# Nanobody design against a BMC domain-containing protein

Target, a BMC domain-containing protein from Bacillaceae: MGLSLGMLEVRGMGTTFVCIDKMVKSAFVEVTRVEQIGSGVITIFIQGELASVQYAIAVGEEVVQSYGQFIASRVIARPYNGLEKLTAQEEKVVKHGEN

Starting nanobody, numbered sequentially along its chain: EVQLVESGGGLVQTGGSLRLSCTASGSISFRYPVGWYRQVPGTQYELVAGITRTGRTVYEDSVKGRFTISRDNAKNTLYLQMNSLKPEDTGMYYCAGRDENLDTLSWGQGTQVTVSS

Computed backbone of the complex, before any changes:
Amino acid sequence: MGLSLGMLEVRGMGTTFVCIDKMVKSAFVEVTRVEQIGSGVITIFIQGELASVQYAIAVGEEVVQSYGQFIASRVIARPYNGLEKLTAQEEKVVKHGEN
Amino acid sequence: EVQLVESGGGLVQTGGSLRLSCTASGSISFRYPVGWYRQVPGTQYELVAGITRTGRTVYEDSVKGRFTISRDNAKNTLYLQMNSLKPEDTGMYYCAGRDENLDTLSWGQGTQVTVSS
């Protein structure tokens, strides 16, 4: 059984950092992507076992709702494998001498 | 200095019930995101039940409807009511509290739950 996917959409990078910190300290989850959509809207993608992802999202929602900047959240228990290219940070090739 | 004391484990038959308790002292608190974990033979720790700062609860699918997490902040105690127990619930159960000074989870020593046929 593959990993479950969690998404938490919030406004503000400061709020994002607090959410990520509390989520990973409260559950065994991994942040796979942080996507800035525009106008300060940010989507945090996490993965892990289903219960851990559900718990992390619940923790993150409470952090965000205390700040008043919650937009949306979703947990997908068995995400379609094709979603990986949309939910994971693209690996970048770092070469000496490149900008 | 800091102590988490788990109790309530033991041997029970299939279909039985147990109530686990975990009492914290010192800098350990259950007012934060905390929960019960178990170690199933051959695996790492898994979340059984979690409770958030405001009281929202999350359960592992195999225990939903059978287990209930709760806490009593006045007694600094976390509970896990375990009903309709099955042999696959057998394992070492640990509570996790928040160390307010270190901002980290702190773990108890565990209590054994054994469910026989």

All structures, and all effects of a swap on binding, were computed rather than measured.

## CDR2 and the helix bearing target Y55

In step 1, the predicted effect of the binder swaps G50F/T54R on binding was strongly unfavorable. Binder G50 had only grazed target Y55, while T54 had packed against target E62 and hydrogen-bonded to it through both backbone and side chain. The variant could not be placed reliably on the target. A phenyl ring may not have fitted where glycine sat, although the two swaps could not be judged separately.

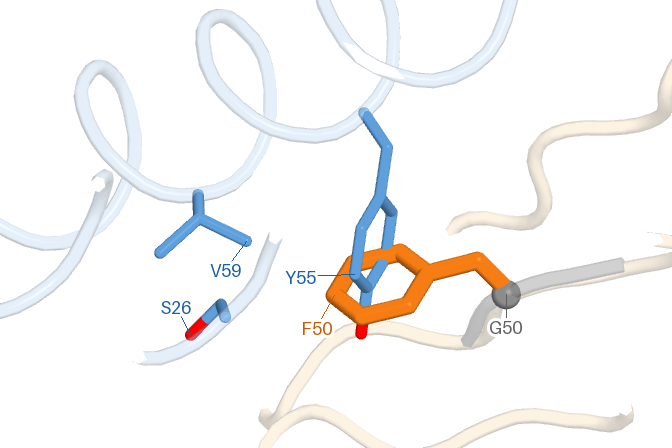
G50F overlaid on the earlier pose near target S26, Y55 and V59, with the old side chain gray, the new one orange and target residues blue. The close-ups each come from a single predicted structure, whose polar contacts are dashed; the description keeps to bonds found in a majority of the models.

Step 2, G50L/Y59L, rendered the binder far less potent in the prediction than the starting design, which remained the current lead. Both positions had made only glancing contact, G50 with target Y55 and Y59 with target A51 and Q54, yet no dependable pose emerged. Light contact need not mean spare room, and leucine at 50 may have crowded the target's tyrosine.

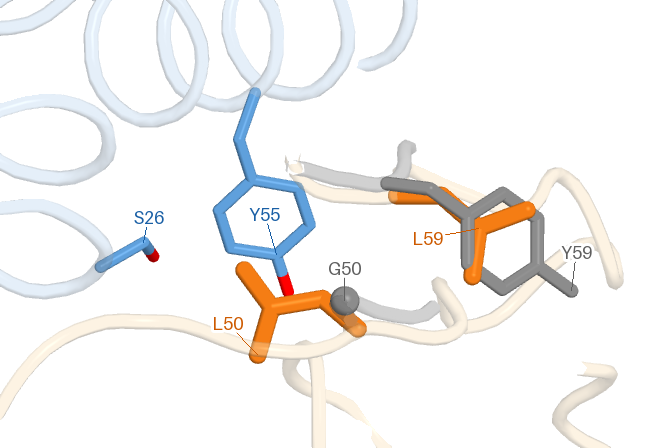
G50L/Y59L overlaid on the earlier pose, with target S26 and Y55.

In step 3, V34T/R56E/L105Y left the nanobody a much weaker predicted binder, with no trustworthy pose. The V34 backbone had hydrogen-bonded to target Y55, and L105 had brushed target K25. R56 had lain against target A58 and E62 and formed a salt bridge with E61. Putting a negative charge beside those two glutamates was a plausible cause of the loss.

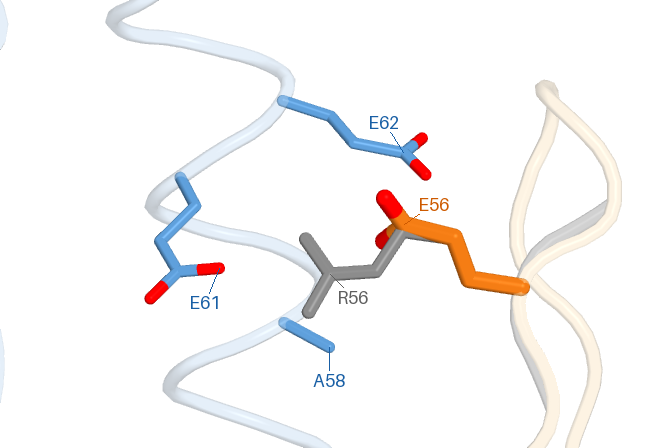
R56E overlaid on the earlier pose, with target A58, E61 and E62.

Step 4, T52S/R56N/Y59R, was flagged as probably far looser in modelled binding than the current lead. T52 had packed against target A58 and E62 and hydrogen-bonded to E62, while Y59 had been peripheral. The variant's placement was uncertain. Serine kept the hydroxyl but lacked threonine's methyl, and neutral asparagine could not replace R56's salt bridge to target E61, so both packing and charge pairing may have suffered.

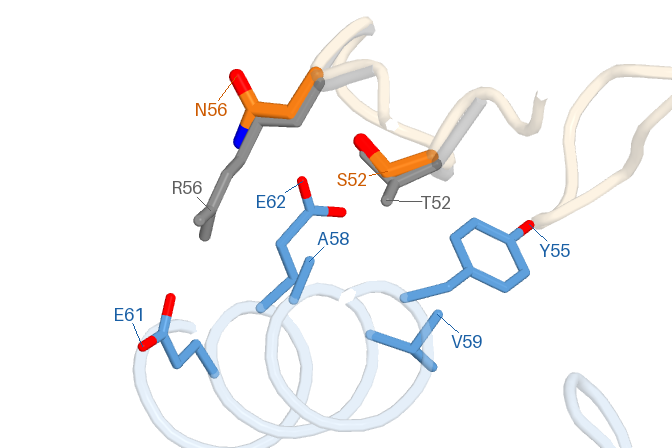
T52S/R56N overlaid on the earlier pose, with target Y55, A58, E61 and E62.

Once G50F/I51F/R56Y was made in step 5, the predicted interaction was severely undermined and no reliable pose remained. I51 had hydrogen-bonded to target Y55 through its backbone, a contact that depends on where the strand lies. Two adjacent rings could have displaced that strand, and tyrosine at 56 also removed the charge that had paired with target E61.

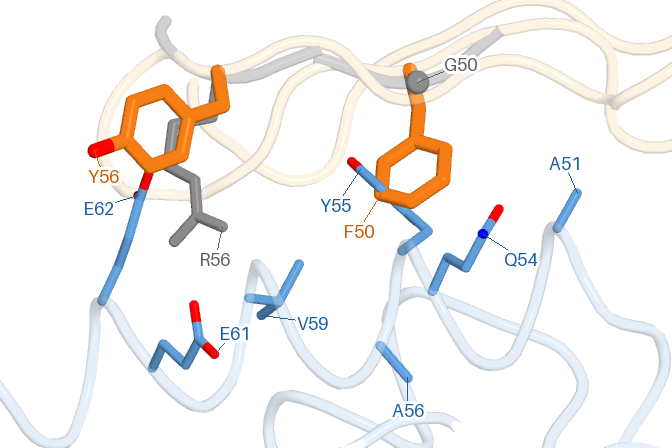
R56Y and G50F overlaid on the earlier pose, with target Q54, Y55, E61 and E62.

## The loops near target E62 and Y55

In step 6, variant F30N/T54G showed a gain in computed affinity and became the current lead. Neither residue at binder position 30 had a steady target contact. G54 kept the backbone hydrogen bond to target E62 but gave up threonine's side-chain bond and packing.

Elsewhere, binder D103 no longer sat near the like-charged target D21, though binder R98 now approached target K22. Binder P33 lost its packing on target V59, and V34 its backbone bond to target Y55. These contacts did not readily explain the gain.

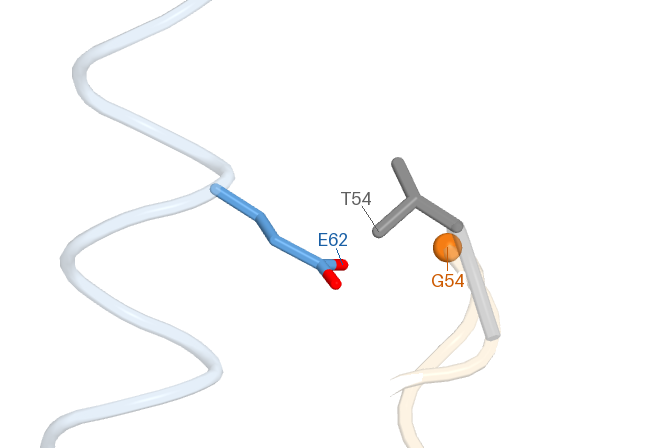
T54G beside target E62.

For step 7, G54D/E100M, the computed effect on binding was heavily unfavorable, and the pose was unresolved. E100, in CDR3, had made no lasting target contact, whereas the G54 backbone had bonded to target E62. An aspartate so near that glutamate could have been repelled, though the methionine's share was unknown.

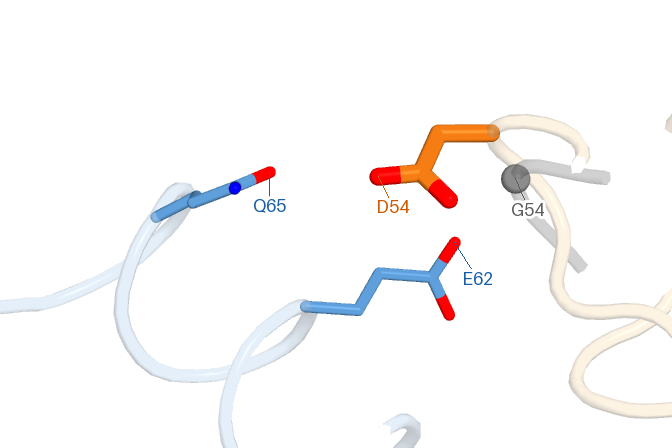
G54D with target E62 and Q65.

Step 8, V34Y/T52N, was predicted to render the binder much less potent at binding the target. In the current lead, V34 only skimmed target Y55, while T52 nestled against target Y55, A58 and E62 and hydrogen-bonded to the last. The variant had no convincing pose. Both replacements were larger and may have overfilled the space around Y55.

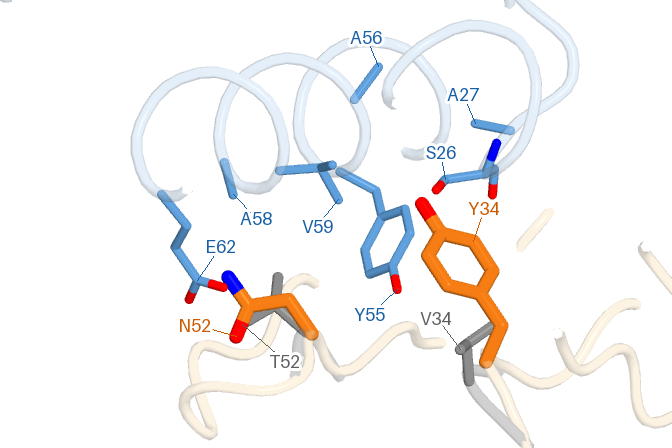
T52N and V34Y overlaid on the earlier pose, with target S26, Y55, A58 and E62.

In step 9, G54K/V58F/Y59N left the design a far weaker binder by prediction, without a settled position on the target. V58 had fitted against target A51, Q54 and Y55, with Y59 at the edge of that patch. Lysine at 54 offered a charge complementary to target E62, but any benefit was outweighed, perhaps by the bulk of phenylalanine or the loss of glycine's flexibility.

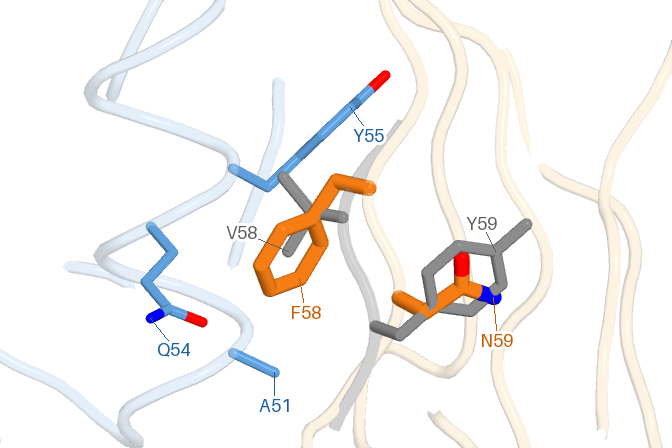
V58F/Y59N with target A51, Q54 and Y55.

## CDR3 and the region around target K25

Step 10, G54R/L105Y, was flagged by the prediction as probably looser than the current lead and was not kept. R54 retained the backbone bond to target E62, packed against it and added a hydrogen bond to target Q65. Y105 rested on target K25 and S26, where leucine had packed only on S26.

The extra contacts thus brought no advantage. Binder D103 was again close to target D21, and that repulsion may have contributed.

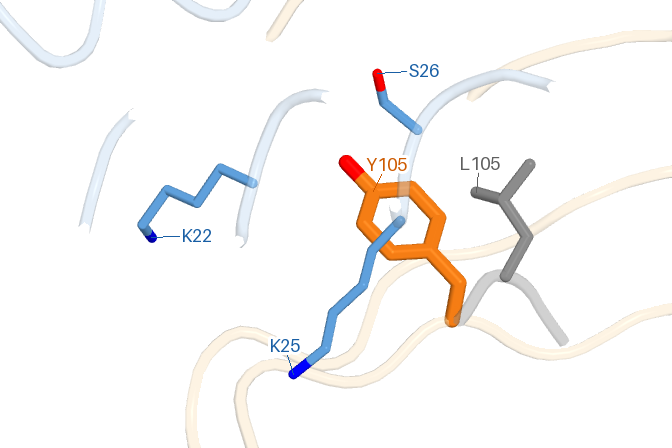
L105Y with target K22, K25 and S26, the old binder overlaid on the new pose.

Once E100V/N101R/L105R was made in step 11, the modelled interaction was strengthened, and all three swaps entered the current lead. Neither E100 nor N101 had engaged the target steadily. V100 now formed a backbone-to-backbone hydrogen bond with target K25 and packed against S26 and A27. R101 hydrogen-bonded to the backbone of target V29 and made a salt bridge with E30.

R105 lost leucine's contact with target S26 and found no stable replacement. The gain therefore probably came from the new grip of positions 100 and 101, though neither was tested alone.

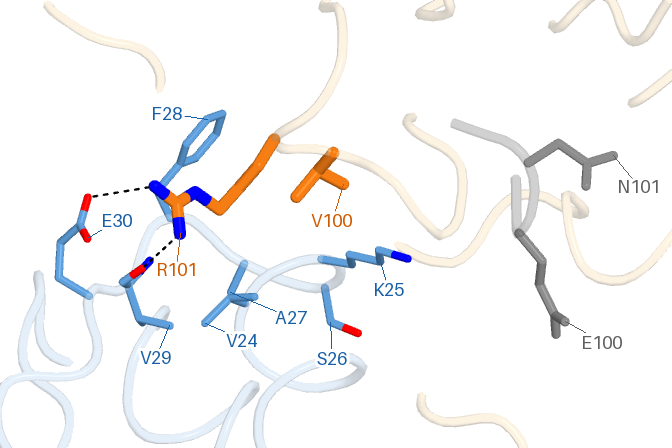
E100V/N101R along target V24 to E30, the old binder overlaid on the new pose.

## The CDR2 strands and turn

In step 12, variant T52Y/V58F showed a large loss in predicted affinity and gave no credible pose. T52 had been tucked against target Y55, A58 and E62, and V58 against target Q54 and Y55. These compact side chains lay close to the helix, so aromatic rings may have pushed CDR2 away and broken the hydrogen bond from position 52 to target E62.

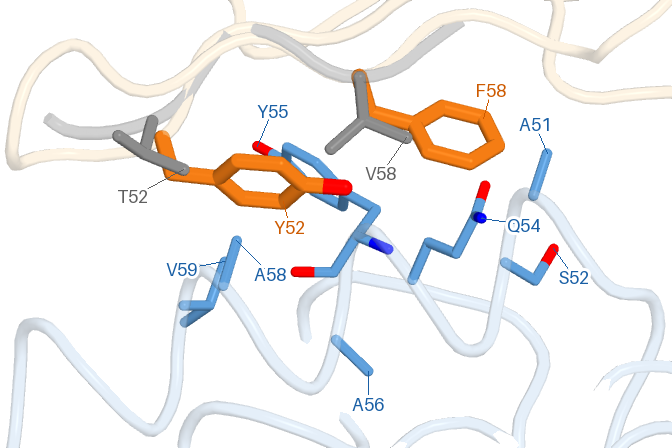
T52Y/V58F overlaid on the earlier pose, with target A51, Q54, Y55 and A58.

The modelled effect of step 13, G50V/G54P/Y59F, on binding was sharply unfavorable, with the pose left in doubt. Valine added bulk where G50 had grazed target Y55, and Y59F removed a hydroxyl from a marginal contact. Proline restricts the backbone and has no amide hydrogen, so it may have disrupted the bond that G54 had made to target E62.

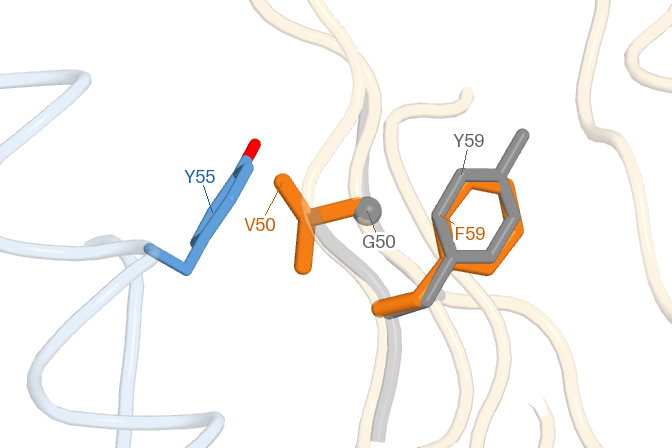
G50V/Y59F overlaid on the earlier pose, with target Y55.

Step 14, R53A/G55N, rendered the binder more potent in predicted binding, and both swaps were carried forward. Position 53 touched target E62 only lightly, whether as arginine or alanine. G55 had also brushed E62, whereas N55 had no consistent target contact. The contacts did not account for the improvement, and an effect on the shape of the turn was only a possibility.

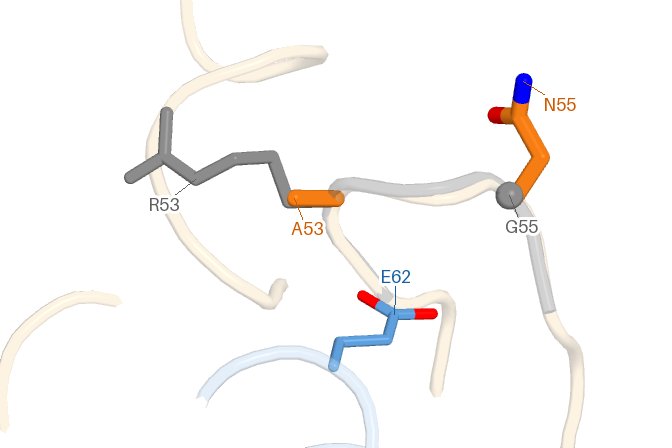
R53A/G55N near target E62.

In step 15, I51V/A53P/V58L left the nanobody a much weaker binder in the computation. V51 kept the backbone bond to target Y55, and P53 still just reached target E62. L58 packed against target Q54 and Y55 but lost valine's packing on A51.

CDR3 changed too. Binder T104 gained contact with target F28, but D99 came off target K25, and V100 lost both its backbone bond to K25 and its packing on S26. Modest swaps in CDR2 may have shifted the whole nanobody enough to loosen its other grip.

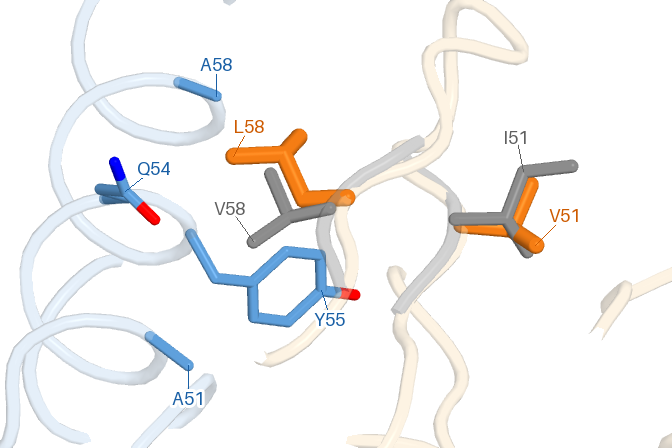
I51V/V58L with target A51, Q54, Y55 and A58.

## CDR2 and CDR3 across the target's helix and loop

Step 16, G50A/G54D/V100T, was flagged as probably much looser in predicted binding than the current lead, and it yielded no firm pose. V100 had lain against target S26, A27 and F28 while its backbone bonded to K25. Threonine has a similar shape but brought a hydroxyl to that packing site. Crowding of target Y55 by A50, or repulsion of target E62 by D54, was also plausible.

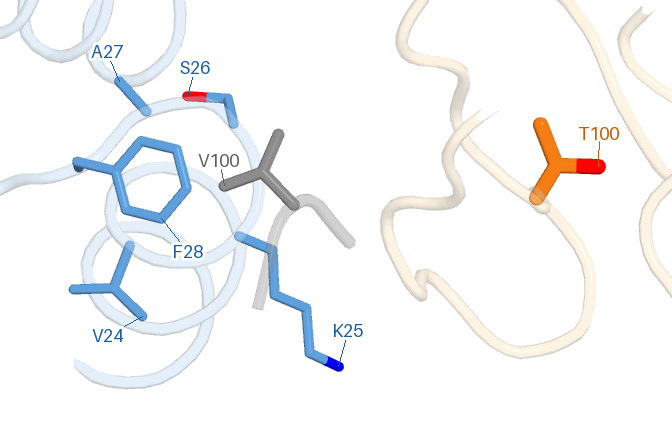
V100T overlaid on the earlier pose, with target V24 to F28.

Once T52V/V100D was made in step 17, the computed interaction was badly undermined and the binder could not be positioned with confidence. Valine matched T52 in shape but had no hydroxyl to offer target E62. Aspartate put a charge where V100 had packed against target A27 and F28. Either mismatch might have been enough.

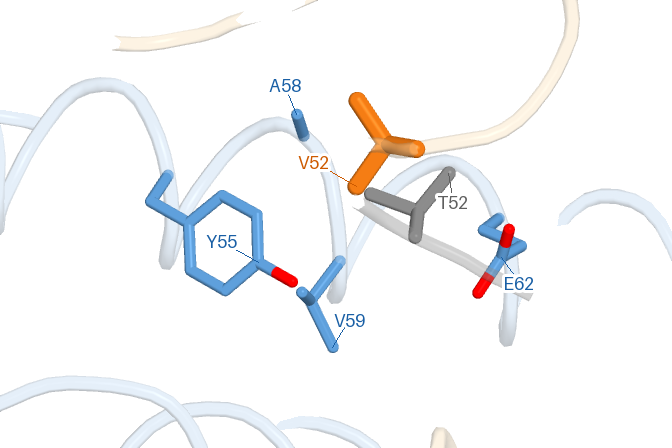
T52V with target Y55, A58, V59 and E62.

In step 18, variant G50H/A53R/V100A showed a steep loss in modelled affinity, with no well-defined pose. Arginine at 53 had been accommodated in earlier leads, so the other swaps were likelier causes of so large a drop. Histidine introduced a ring next to target Y55, and alanine offered less surface than valine to target S26, A27 and F28.

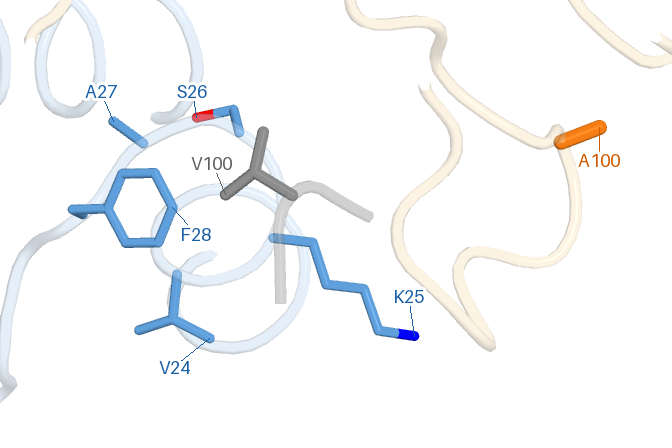
V100A overlaid on the earlier pose, with target V24 to F28.

For step 19, G50S/R101K, the expected effect on binding was strongly unfavorable, and no reliable complex was found. R101 had hydrogen-bonded to the backbones of target V24 and V29 while pairing with E30. Lysine kept the charge but lacked the broad guanidinium group suited to reaching several acceptors at once. Even serine may also have been too large beside target Y55, so the cause remained open.

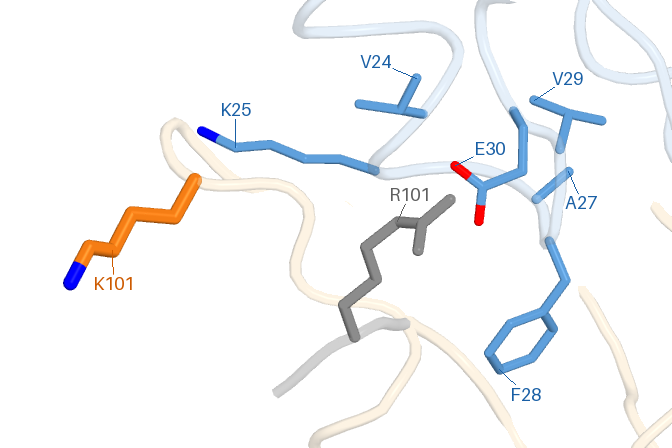
R101K overlaid on the earlier pose, with target V24, F28, V29 and E30.

## The whole interface

The best design was the lead from step 14, carrying F30N/R53A/T54G/G55N/E100V/N101R/L105R. It was predicted to bind far better than the start, with a confidently modelled interface.

Final sequence: EVQLVESGGGLVQTGGSLRLSCTASGSISNRYPVGWYRQVPGTQYELVAGITAGNRTVYEDSVKGRFTISRDNAKNTLYLQMNSLKPEDTGMYYCAGRDVRLDTRSWGQGTQVTVSS

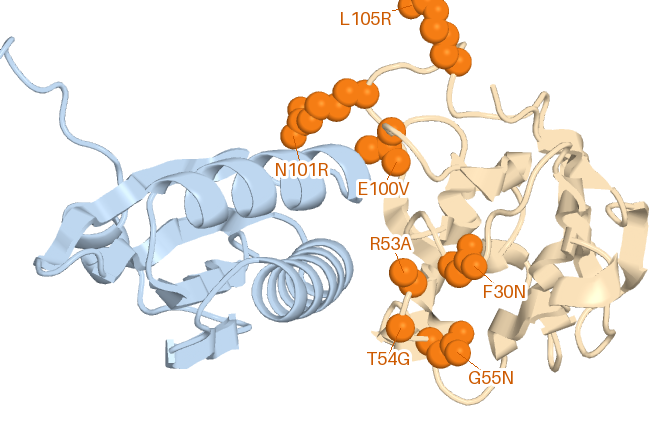
The final complex, with the target pale blue, the binder pale orange and side chains that differ from the start as orange spheres.

Along the target helix from A51 to E62, the predictions favored a compact CDR2. Binder T52 supplied both packing and a hydroxyl for target E62, G54 a backbone bond to the same residue, R56 a positive charge for target E61, and V58 a small hydrophobic surface. Target Y55 was held by the backbones of binder V34 and I51 and by packing from P33, L47, T52 and V58, with G50 alongside.

Along target V24 to E30, they favored a nonpolar valine at binder position 100, with its backbone bonded to target K25, and an arginine at 101 that reached both the target backbone and E30. Binder D99 packed against target K25, and the framework aromatics Y37, Y45 and W107, which were never varied, gathered around target F28.

The predictions disfavored variants that gave binder position 50 any side chain, replaced T52 or R56, enlarged V58, substituted a charged residue or proline for G54, or altered V100 or R101. Every swap was made alongside others, so these preferences were inferred from combinations.